# A nanobody against an Ltp family lipoprotein

A tyrosine in one of the target's loops sits where CDR2 and CDR3 of the starting nanobody converge, offering its broad aromatic ring to both. The target is an Ltp family lipoprotein from Nocardioides, possibly a single domain of it. Nothing here is measured: every structure is a prediction, and every verdict on binding is computed from the modelled interface.

Target sequence: MTASQENAIKSAESYLDMSGFSRQGLIDQLSSQYGDDYPRADAIFAVNHLDVDWNAEAVESAESYLDMSGFSRQGLIDQLSSQYGDQYTVAQATYAANKVGL

Starting nanobody: QVQLQESGGGLVQPGGSLRLSCAASGLTVRIKAMGWFRQAPGKEREFVAMIRRSPPGPDYADSVKGRFTISRDNGKNTVYLQMDSLKPEDTAVYYCAAALLATDDFTNPDNYDSWGQGTQVTVSS

This is the structural model for those sequences.
Amino acid sequence: MTASQENAIKSAESYLDMSGFSRQGLIDQLSSQYGDDYPRADAIFAVNHLDVDWNAEAVESAESYLDMSGFSRQGLIDQLSSQYGDQYTVAQATYAANKVGL
Amino acid sequence: QVQLQESGGGLVQPGGSLRLSCAASGLTVRIKAMGWFRQAPGKEREFVAMIRRSPPGPDYADSVKGRFTISRDNGKNTVYLQMDSLKPEDTAVYYCAAALLATDDFTNPDNYDSWGQGTQVTVSS
């Protein structure tokens, strides 16, 4: 592995420890010039290298939203799956809504 | 939650420049967009510029395009508004804001959850 790939893995692990992330959201956080600015290929490598349970991440994100505000079931699914939000798949967002009791 | 601290306001002559800063602290990984709004006396708060996390990039009010540039420090939670070619109509209190929930309209101040205290910008001869 290159040093850039190793550092991208460390950054990805740190983000996952701090908050729930979808796969695409984590790639974006690592590779955006408004985030960590890793080369996109290295961000993708790092995320693929980690064996992440994206359903579990979606549940963590759902819990975080419910700590801030009330949501209807569909409102929570929309927030989790929106391209302007967390970018989970609809299946992952639905799984999370079920798991938090909505 | 998220706390915001603005700085950089002041008095400047027409045609001059100022750079505003906004430092965010707290649960900053949850921010969906950071933006600048302004309010002149007797007017409603209006959108100036914002940086969206997804899809990434900035957007600007038409009245400031080409004169103002919003930017962010890589890996830091500070957003800047570079204001060039300032005009008397740019005189206002400038507010930094952070949105914690997704929306398709980050130009609407009602979609922002955290606000700074404001910094005065005055453009006069």

Numbering is sequential along each chain, with no antibody scheme. The tyrosine is target Tyr84, and target Tyr34 and Tyr65 also meet the binder. Substitutions always belong to the binder, and each round is built on and compared with the current lead, initially the starting design.

## Round 1: p.Arg52Ser and p.Ser54Thr

In CDR2, Arg52 packs against target Tyr84, and Ser54 hydrogen-bonds to the target's Gln83 backbone. The pair is predicted to be severely damaging. No reliable pose emerges. Serine may be too short to replace arginine against the ring, but the two effects cannot be separated.

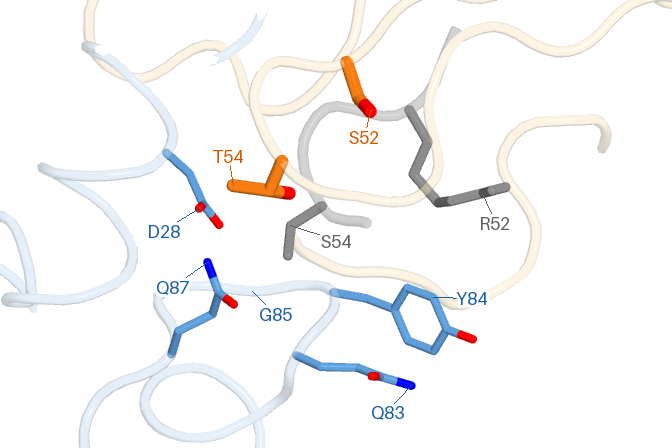
Substitutions p.Arg52Ser and p.Ser54Thr near target Gln83 and Tyr84, with old side chains gray, new ones orange and target residues blue. Throughout, dashed lines are the polar contacts of just the one model drawn; a bond that most other predictions lack is treated as absent in the text.

## Round 2: p.Pro55Val and p.Leu101Phe

Pro55 rests on target Tyr84, while Leu101 of CDR3 lies against target Tyr65, Phe71 and Gln79. These substitutions are predicted to be tolerated, with no real gain, so the current lead stands. Phe101 adds target Met68 and Ser69, and Val55 meets target Asp28. The pose shifts and binder Ile51 leaves target Tyr34, so gains and losses may cancel.

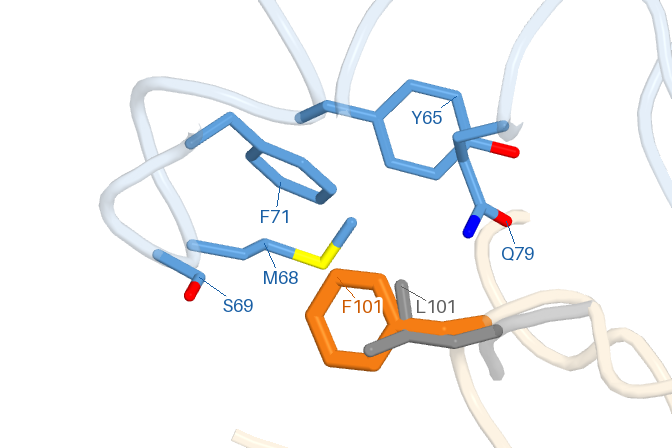
Substitution p.Leu101Phe among target Tyr65, Met68, Phe71 and Gln79.

## Round 3: p.Arg52Ile, p.Ser54Asn and p.Leu101Met

Here the residues replaced are Arg52 on target Tyr84, Ser54 at the target's Gln83 backbone, and Leu101 beside target Tyr65, Phe71 and Gln79. The prediction is that the set is damaging. Ile52 keeps Tyr84, but Asn54 trades the hydrogen bond for packing on target Asp28. Met101 touches target Met68 and Phe71, losing Tyr65 and Gln79. Poorer anchoring of both loops is a plausible cause.

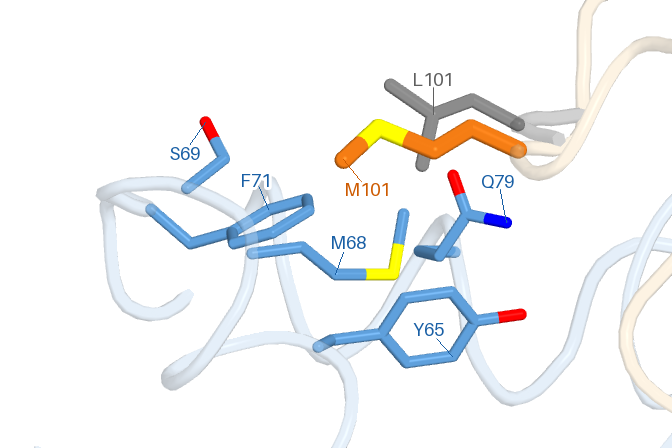
Substitution p.Leu101Met with target Tyr65, Met68, Phe71 and Gln79.

## Round 4: p.Leu100Met and p.Ala102Thr

Leu100 touches target Met68. Ala102 packs on target Tyr84 and hydrogen-bonds through its backbone to target Gln79. Changing both is predicted to be highly damaging, and the complex cannot be modelled with confidence. A branched threonine may crowd a space suited to alanine, though methionine could also contribute.

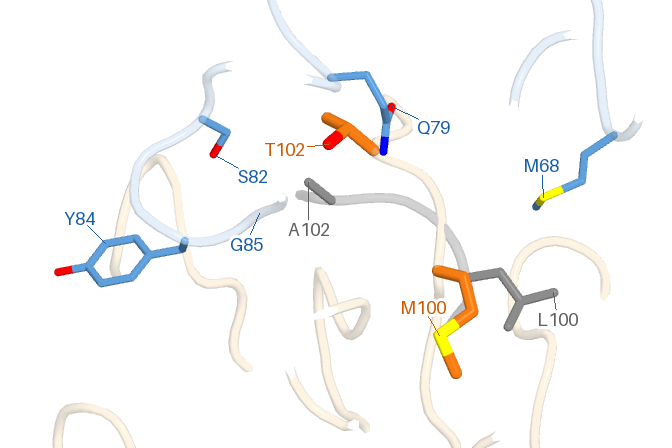
Substitutions p.Leu100Met and p.Ala102Thr near target Met68, Gln79 and Tyr84.

## Round 5: p.Arg53Thr and p.Leu101Phe

Arg53 only grazes target Gln29, Gly85 and Asp86, whereas Leu101 packs on target Tyr65, Phe71 and Gln79. This combination is predicted to be tolerated, essentially neutral, and is not kept. Thr53 has no lasting contact. Phe101 again spreads onto target Met68 and Ser69, but binder Leu100 loses Met68 and binder Arg30 loses its bond to target Ser64, perhaps offsetting the larger ring.

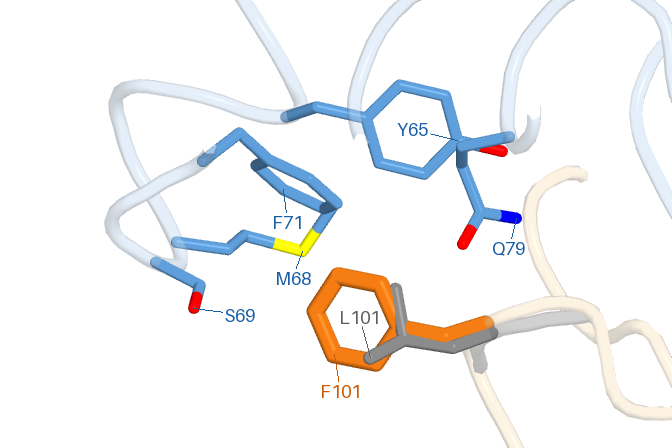
Substitution p.Leu101Phe beside target Tyr65, Met68, Ser69 and Phe71.

## Round 6: p.Arg53Thr and p.Ser54Gly

Arg53 brushes target Gln29, Gly85 and Asp86, and Ser54 bonds to the target's Gln83 backbone. Replacing them is predicted to be very damaging, leaving no dependable pose. Since Thr53 appears in the neutral round 5, suspicion falls on glycine, which removes a hydroxyl and may loosen the loop.

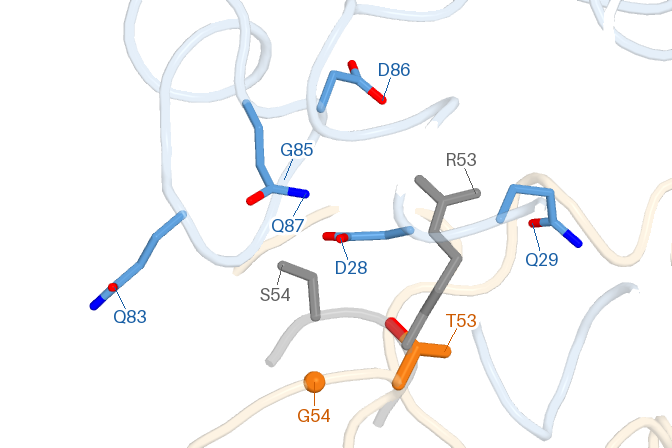
Substitutions p.Arg53Thr and p.Ser54Gly near target Gln29, Gln83 and Asp86.

## Round 7: p.Pro56Leu and p.Asp104Asn

Pro56 lies on target Tyr34, and Asp104 on target Tyr84. A strongly damaging effect is predicted. The binder's placement becomes uncertain, so no contacts explain the result. One substitution frees the backbone and the other removes a charge, and either could matter.

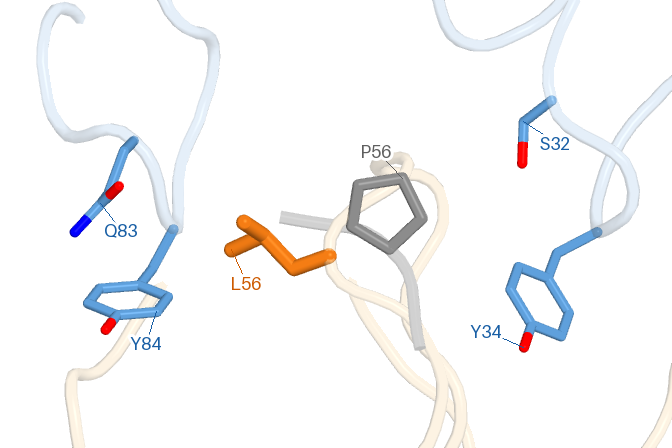
Substitution p.Pro56Leu near target Ser32, Tyr34 and Tyr84.

## Round 8: p.Ser54Pro and p.Pro58Thr

Ser54 holds the target's Gln83 backbone, while Pro58 skims target Tyr34. Together the substitutions are predicted to be damaging. Pro54 packs on target Ser32, and Thr58 makes no stable contact. Proline cannot donate a hydrogen bond, and relocating its rigid ring probably reshapes CDR2.

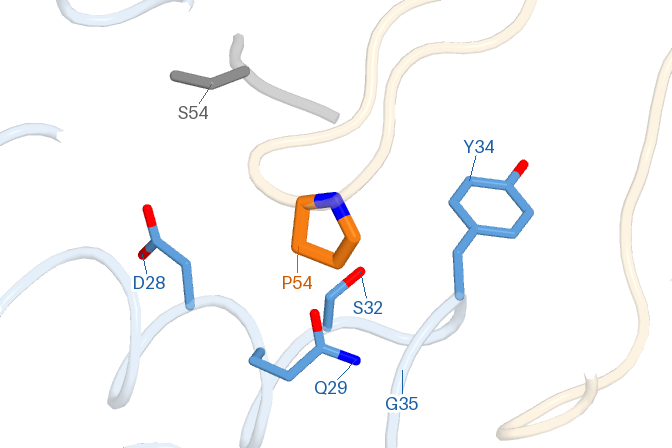
Substitution p.Ser54Pro near target Asp28, Ser32 and Tyr34, with the old binder laid onto the new pose.

## Round 9: p.Arg30Trp and p.Ser54Lys

Arg30 of CDR1 hydrogen-bonds to target Ser64, as Ser54 does to the target's Gln83 backbone. This pair is predicted to be severely damaging. No convincing complex forms in the model. Tryptophan lacks arginine's charge and flexibility, and lysine may be too long for position 54.

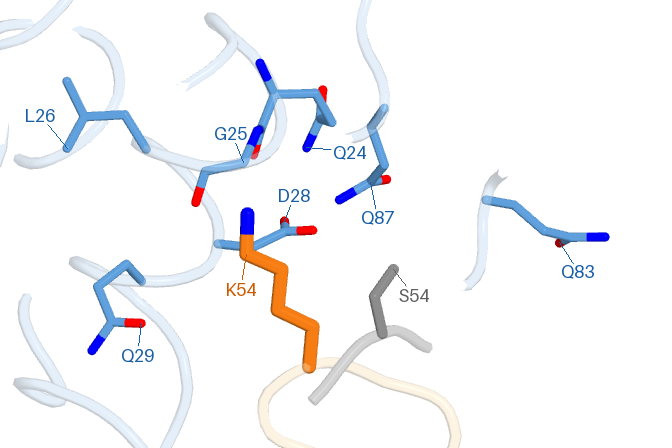
Substitution p.Ser54Lys near target Asp28, Gln83 and Gln87, with the variant laid onto the earlier design's pose.

## Round 10: p.Gly57Asp and p.Leu101Arg

Gly57 lightly contacts target Tyr34, and Leu101 nestles against target Tyr65, Phe71 and Gln79. The outcome is predicted to be heavily damaging, with no trustworthy pose. Burying arginine's charge in a largely hydrophobic patch is a likely cost, and losing glycine may also strain CDR2.

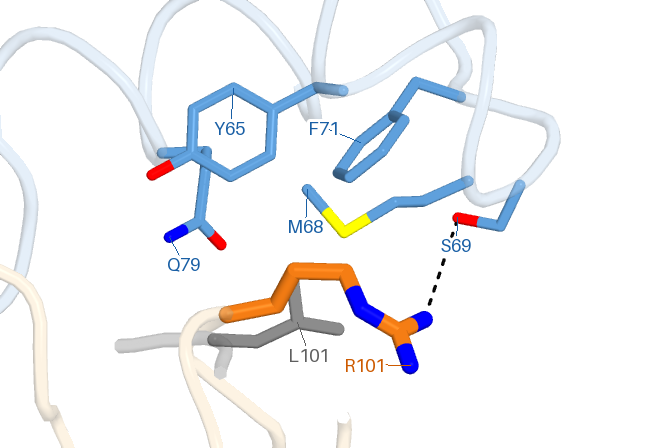
Substitution p.Leu101Arg among target Tyr65, Met68 and Phe71.

## Round 11: p.Arg53Leu, p.Leu100Val and p.Leu101Phe

Arg53 grazes target Gln29, Gly85 and Asp86. Leu100 packs on target Met68, and Leu101 on target Tyr65, Phe71 and Gln79. The trio is predicted to be advantageous and becomes the current lead.

The backbone of Val100 now hydrogen-bonds to target Tyr65 and Gln79, while Phe101 covers target Tyr65, Met68, Ser69 and Phe71. Leu53 brushes target Gln29 and Tyr34. In CDR1, Val29 moves from target Tyr15 onto Tyr65 and Met68, and the Thr28 backbone takes over from Arg30 in bonding to target Ser64. Binder Arg52 loosens from target Tyr84. The smaller valine may let CDR3 settle closer, although no substitution is isolated.

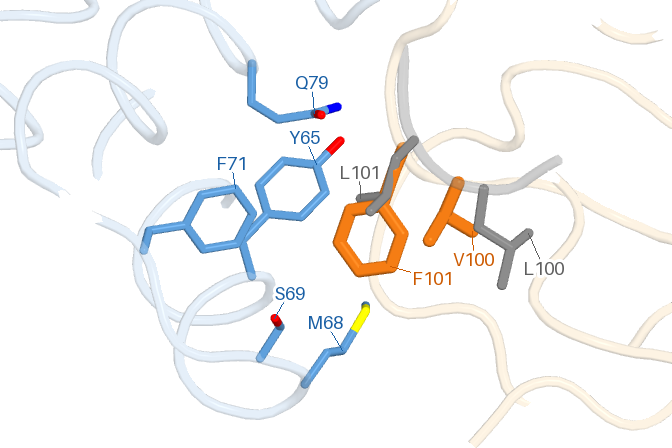
Substitutions p.Leu100Val and p.Leu101Phe with target Tyr65, Met68, Phe71 and Gln79.

## Round 12: p.Ala99Gly and p.Asp113Thr

Neither Ala99 nor Asp113, near the two ends of CDR3, has a steady target contact. Their replacement is predicted to be advantageous, and both substitutions join the current lead. The new residues also stay off the target, and binder Phe101 loses target Ser69. Contacts do not explain the gain, which might come from the loop's shape.

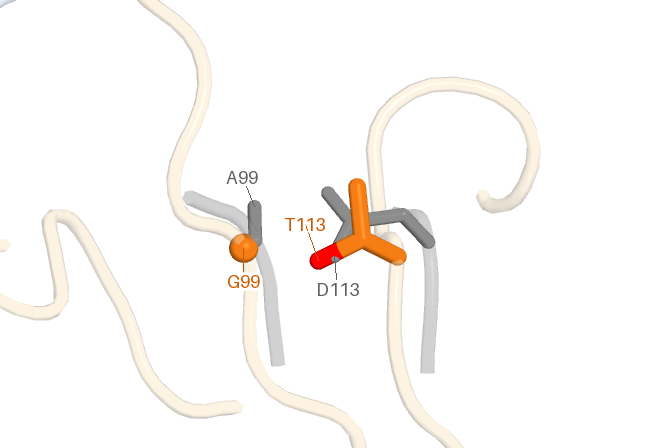
Substitutions p.Ala99Gly and p.Asp113Thr, with no target residue close enough to be drawn.

## Round 13: p.Ser54Asn, p.Val100Tyr and p.Ala102Thr

Ser54 now hydrogen-bonds to target Gln87. The Val100 backbone bonds to target Tyr65 and Gln79, and Ala102 has its own backbone bond to Gln79 and rests on target Tyr84. These changes are predicted to be very damaging. Asn54 reaches the target's Gln83 backbone, Tyr100 packs on target Met68, and Thr102 merely packs on Gln79. The backbone bonds at 100 and 102 vanish, along with the CDR1 contacts of Thr28 and Val29, suggesting that added bulk pushes the binder outward.

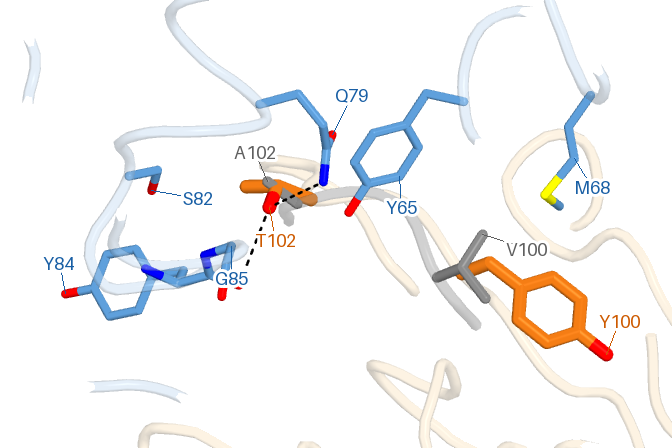
Substitutions p.Val100Tyr and p.Ala102Thr near target Tyr65, Met68, Gln79 and Tyr84.

## Round 14: p.Thr28Tyr, p.Arg52Val and p.Gly57Val

Thr28 bonds through its backbone to target Ser64, while Arg52 and Gly57 just reach target Tyr84 and Tyr34, respectively. A damaging result is predicted. Tyr28 preserves the backbone bond and Val57 still grazes Tyr34, but Val52 has no steady contact. Binder Arg30 loses target Gln87 and binder Pro55 loses Tyr84, so the effect may be indirect.

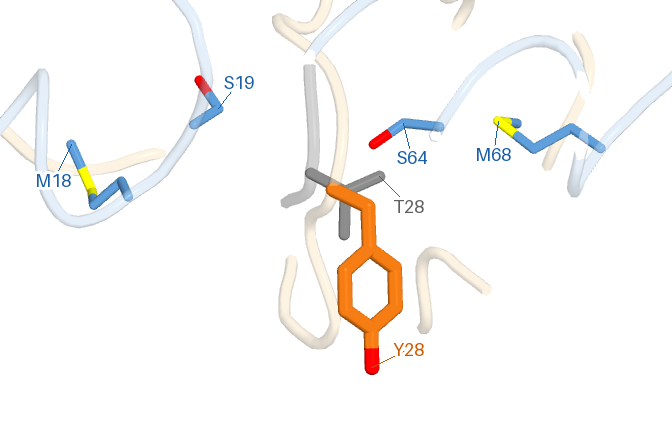
Substitution p.Thr28Tyr near target Met18, Ser64 and Met68.

## Round 15: p.Ser54Glu and p.Val100Pro

Ser54 bonds to target Gln87, and the Val100 backbone to target Tyr65 and Gln79. The pair is predicted to be severely damaging, and no credible pose remains. Glutamate could be repelled by nearby target Asp28, while proline removes a backbone NH and constrains CDR3.

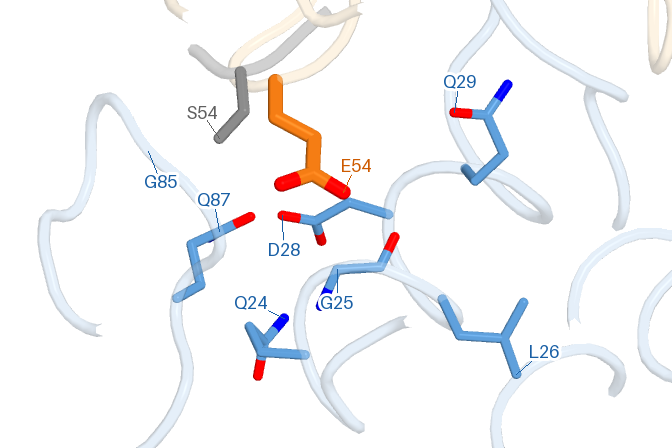
Substitution p.Ser54Glu near target Asp28, Gln29 and Gln87, with the variant laid onto the earlier design's pose.

## Round 16: p.Ser54Thr and p.Pro56Arg

Ser54 hydrogen-bonds to target Gln87, and Pro56 packs on target Tyr34. This pairing is predicted to be advantageous, making it the current lead. Thr54 both bonds to and packs on target Asp28, whereas Arg56 has no persistent contact. Binder Leu53 gains packing on target Gln29 and a backbone bond to target Ser32, and binder Arg30 leaves target Gly25 and bonds to the Gly85 backbone.

Removing proline may let CDR2 reseat, with threonine retaining a useful hydroxyl. Thr54 also appears in the strongly damaging round 1, so its value probably depends on its neighbours.

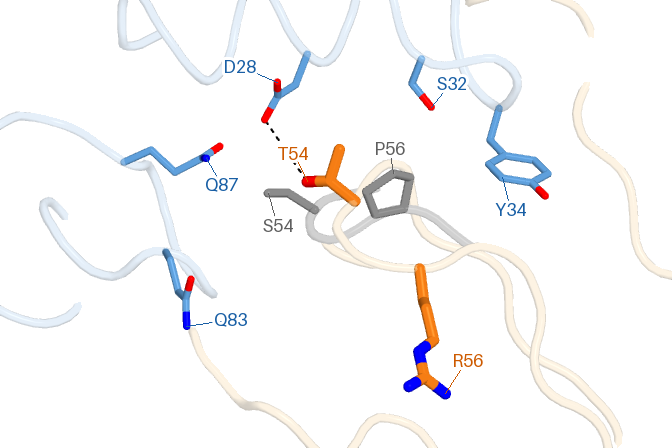
Substitutions p.Ser54Thr and p.Pro56Arg with target Asp28, Ser32, Tyr34 and Gln87.

## Round 17: p.Ile51Leu and p.Thr103Asp

Ile51 packs on target Tyr34, and Thr103 skims target Tyr84. The substitutions are predicted to be damaging. Both new residues keep those contacts, yet binder Leu53 loses its packing on target Gln29 and its bond to Ser32, and binder Arg30 releases the target's Gly85 backbone. A small displacement of the loops may be responsible.

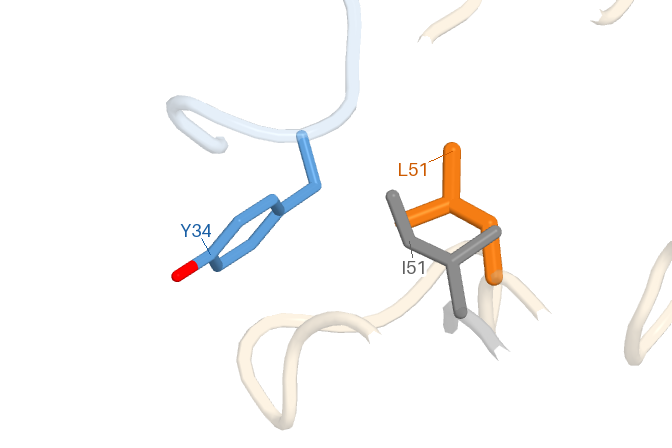
Substitution p.Ile51Leu beside target Tyr34.

## Round 18: p.Pro58Trp and p.Thr103Leu

Pro58 now packs on target Tyr34, while Thr103 lightly touches target Tyr84. Enlarging both is predicted to be highly damaging. Trp58 stays on Tyr34, joined by binder Arg56, and Leu103 still grazes Tyr84. The Leu53 and Arg30 contacts lost in round 17 disappear here too, suggesting that extra packing on Tyr34 cannot replace them.

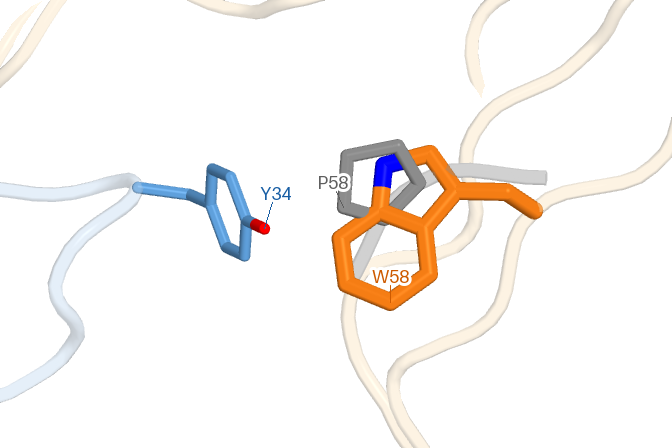
Substitution p.Pro58Trp beside target Tyr34.

## Round 19: p.Leu27Val, p.Arg30Met and p.Lys32Ser

Leu27 brushes target Met18. Arg30 packs on target Phe21 and bonds to target Gln87 and the Gly85 backbone. Lys32 bonds to target Tyr65, packs on Gly85 and Asp86, and forms a salt bridge with Asp86. The set is predicted to be severely damaging. Val27 still brushes Met18, Met30 keeps only Phe21, and Ser32 scarcely reaches target Tyr84 and Gly85. Losing both positive side chains and their polar bonds is the likeliest explanation.

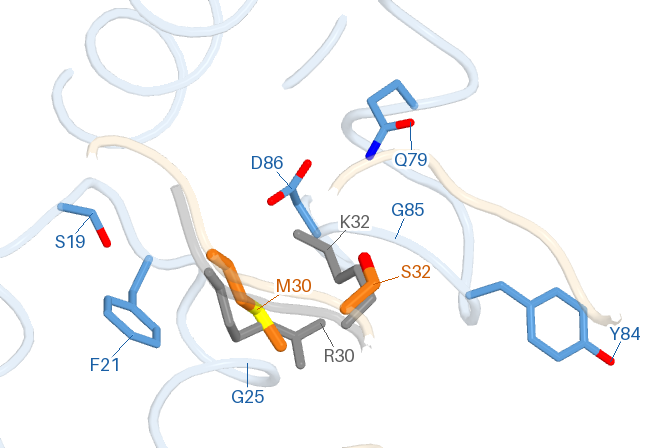
Substitutions p.Arg30Met and p.Lys32Ser near target Phe21, Gly85 and Asp86.

## The resulting design

The best design is the lead from round 16, carrying p.Arg53Leu, p.Ser54Thr, p.Pro56Arg, p.Ala99Gly, p.Leu100Val, p.Leu101Phe and p.Asp113Thr. It is predicted to be far better than the start, with a confidently modelled interface.

Final nanobody: QVQLQESGGGLVQPGGSLRLSCAASGLTVRIKAMGWFRQAPGKEREFVAMIRLTPRGPDYADSVKGRFTISRDNGKNTVYLQMDSLKPEDTAVYYCAAGVFATDDFTNPDNYTSWGQGTQVTVSS

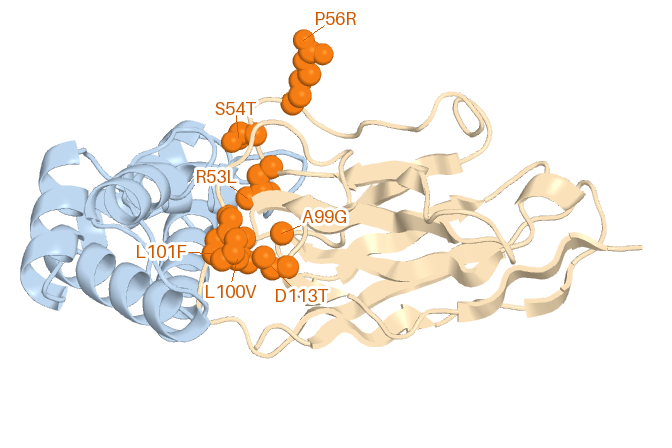
The whole final complex, with the target pale blue, the binder pale orange and side chains that differ from the start as orange spheres.

## What the predictions favor

In CDR3, the predictions favor a hydrophobic ring at 101 against target Tyr65 and Phe71, flanked by compact Val100 and Ala102, whose backbones bond to target Gln79. Binder Ala102 and Asp104 cover target Tyr84. In CDR1, they favor long, positive side chains: Arg30 for target Gly85 and Gln87, and Lys32 for target Tyr65 and Asp86. Binder Val29 adds nonpolar packing on Tyr65 and target Met68.

In CDR2, they favor a small hydroxyl side chain at 54, near target Asp28, with Ile51, Leu53 and Pro58 around target Tyr34. Framework Gly75, never varied, adds backbone bonds to target Tyr15, Gly35 and Asp36.

Because substitutions always come in groups, the cautions are inferences. The predictions argue against charge at 54 or 101, bulk or proline at 100, threonine at 102, and removing the positive residues at 30 and 32. Replacements of Arg52, Gly57, Pro58 and Thr103 also appear only in designs predicted to be worse, so even a residue with little target contact may help position those that carry the interface.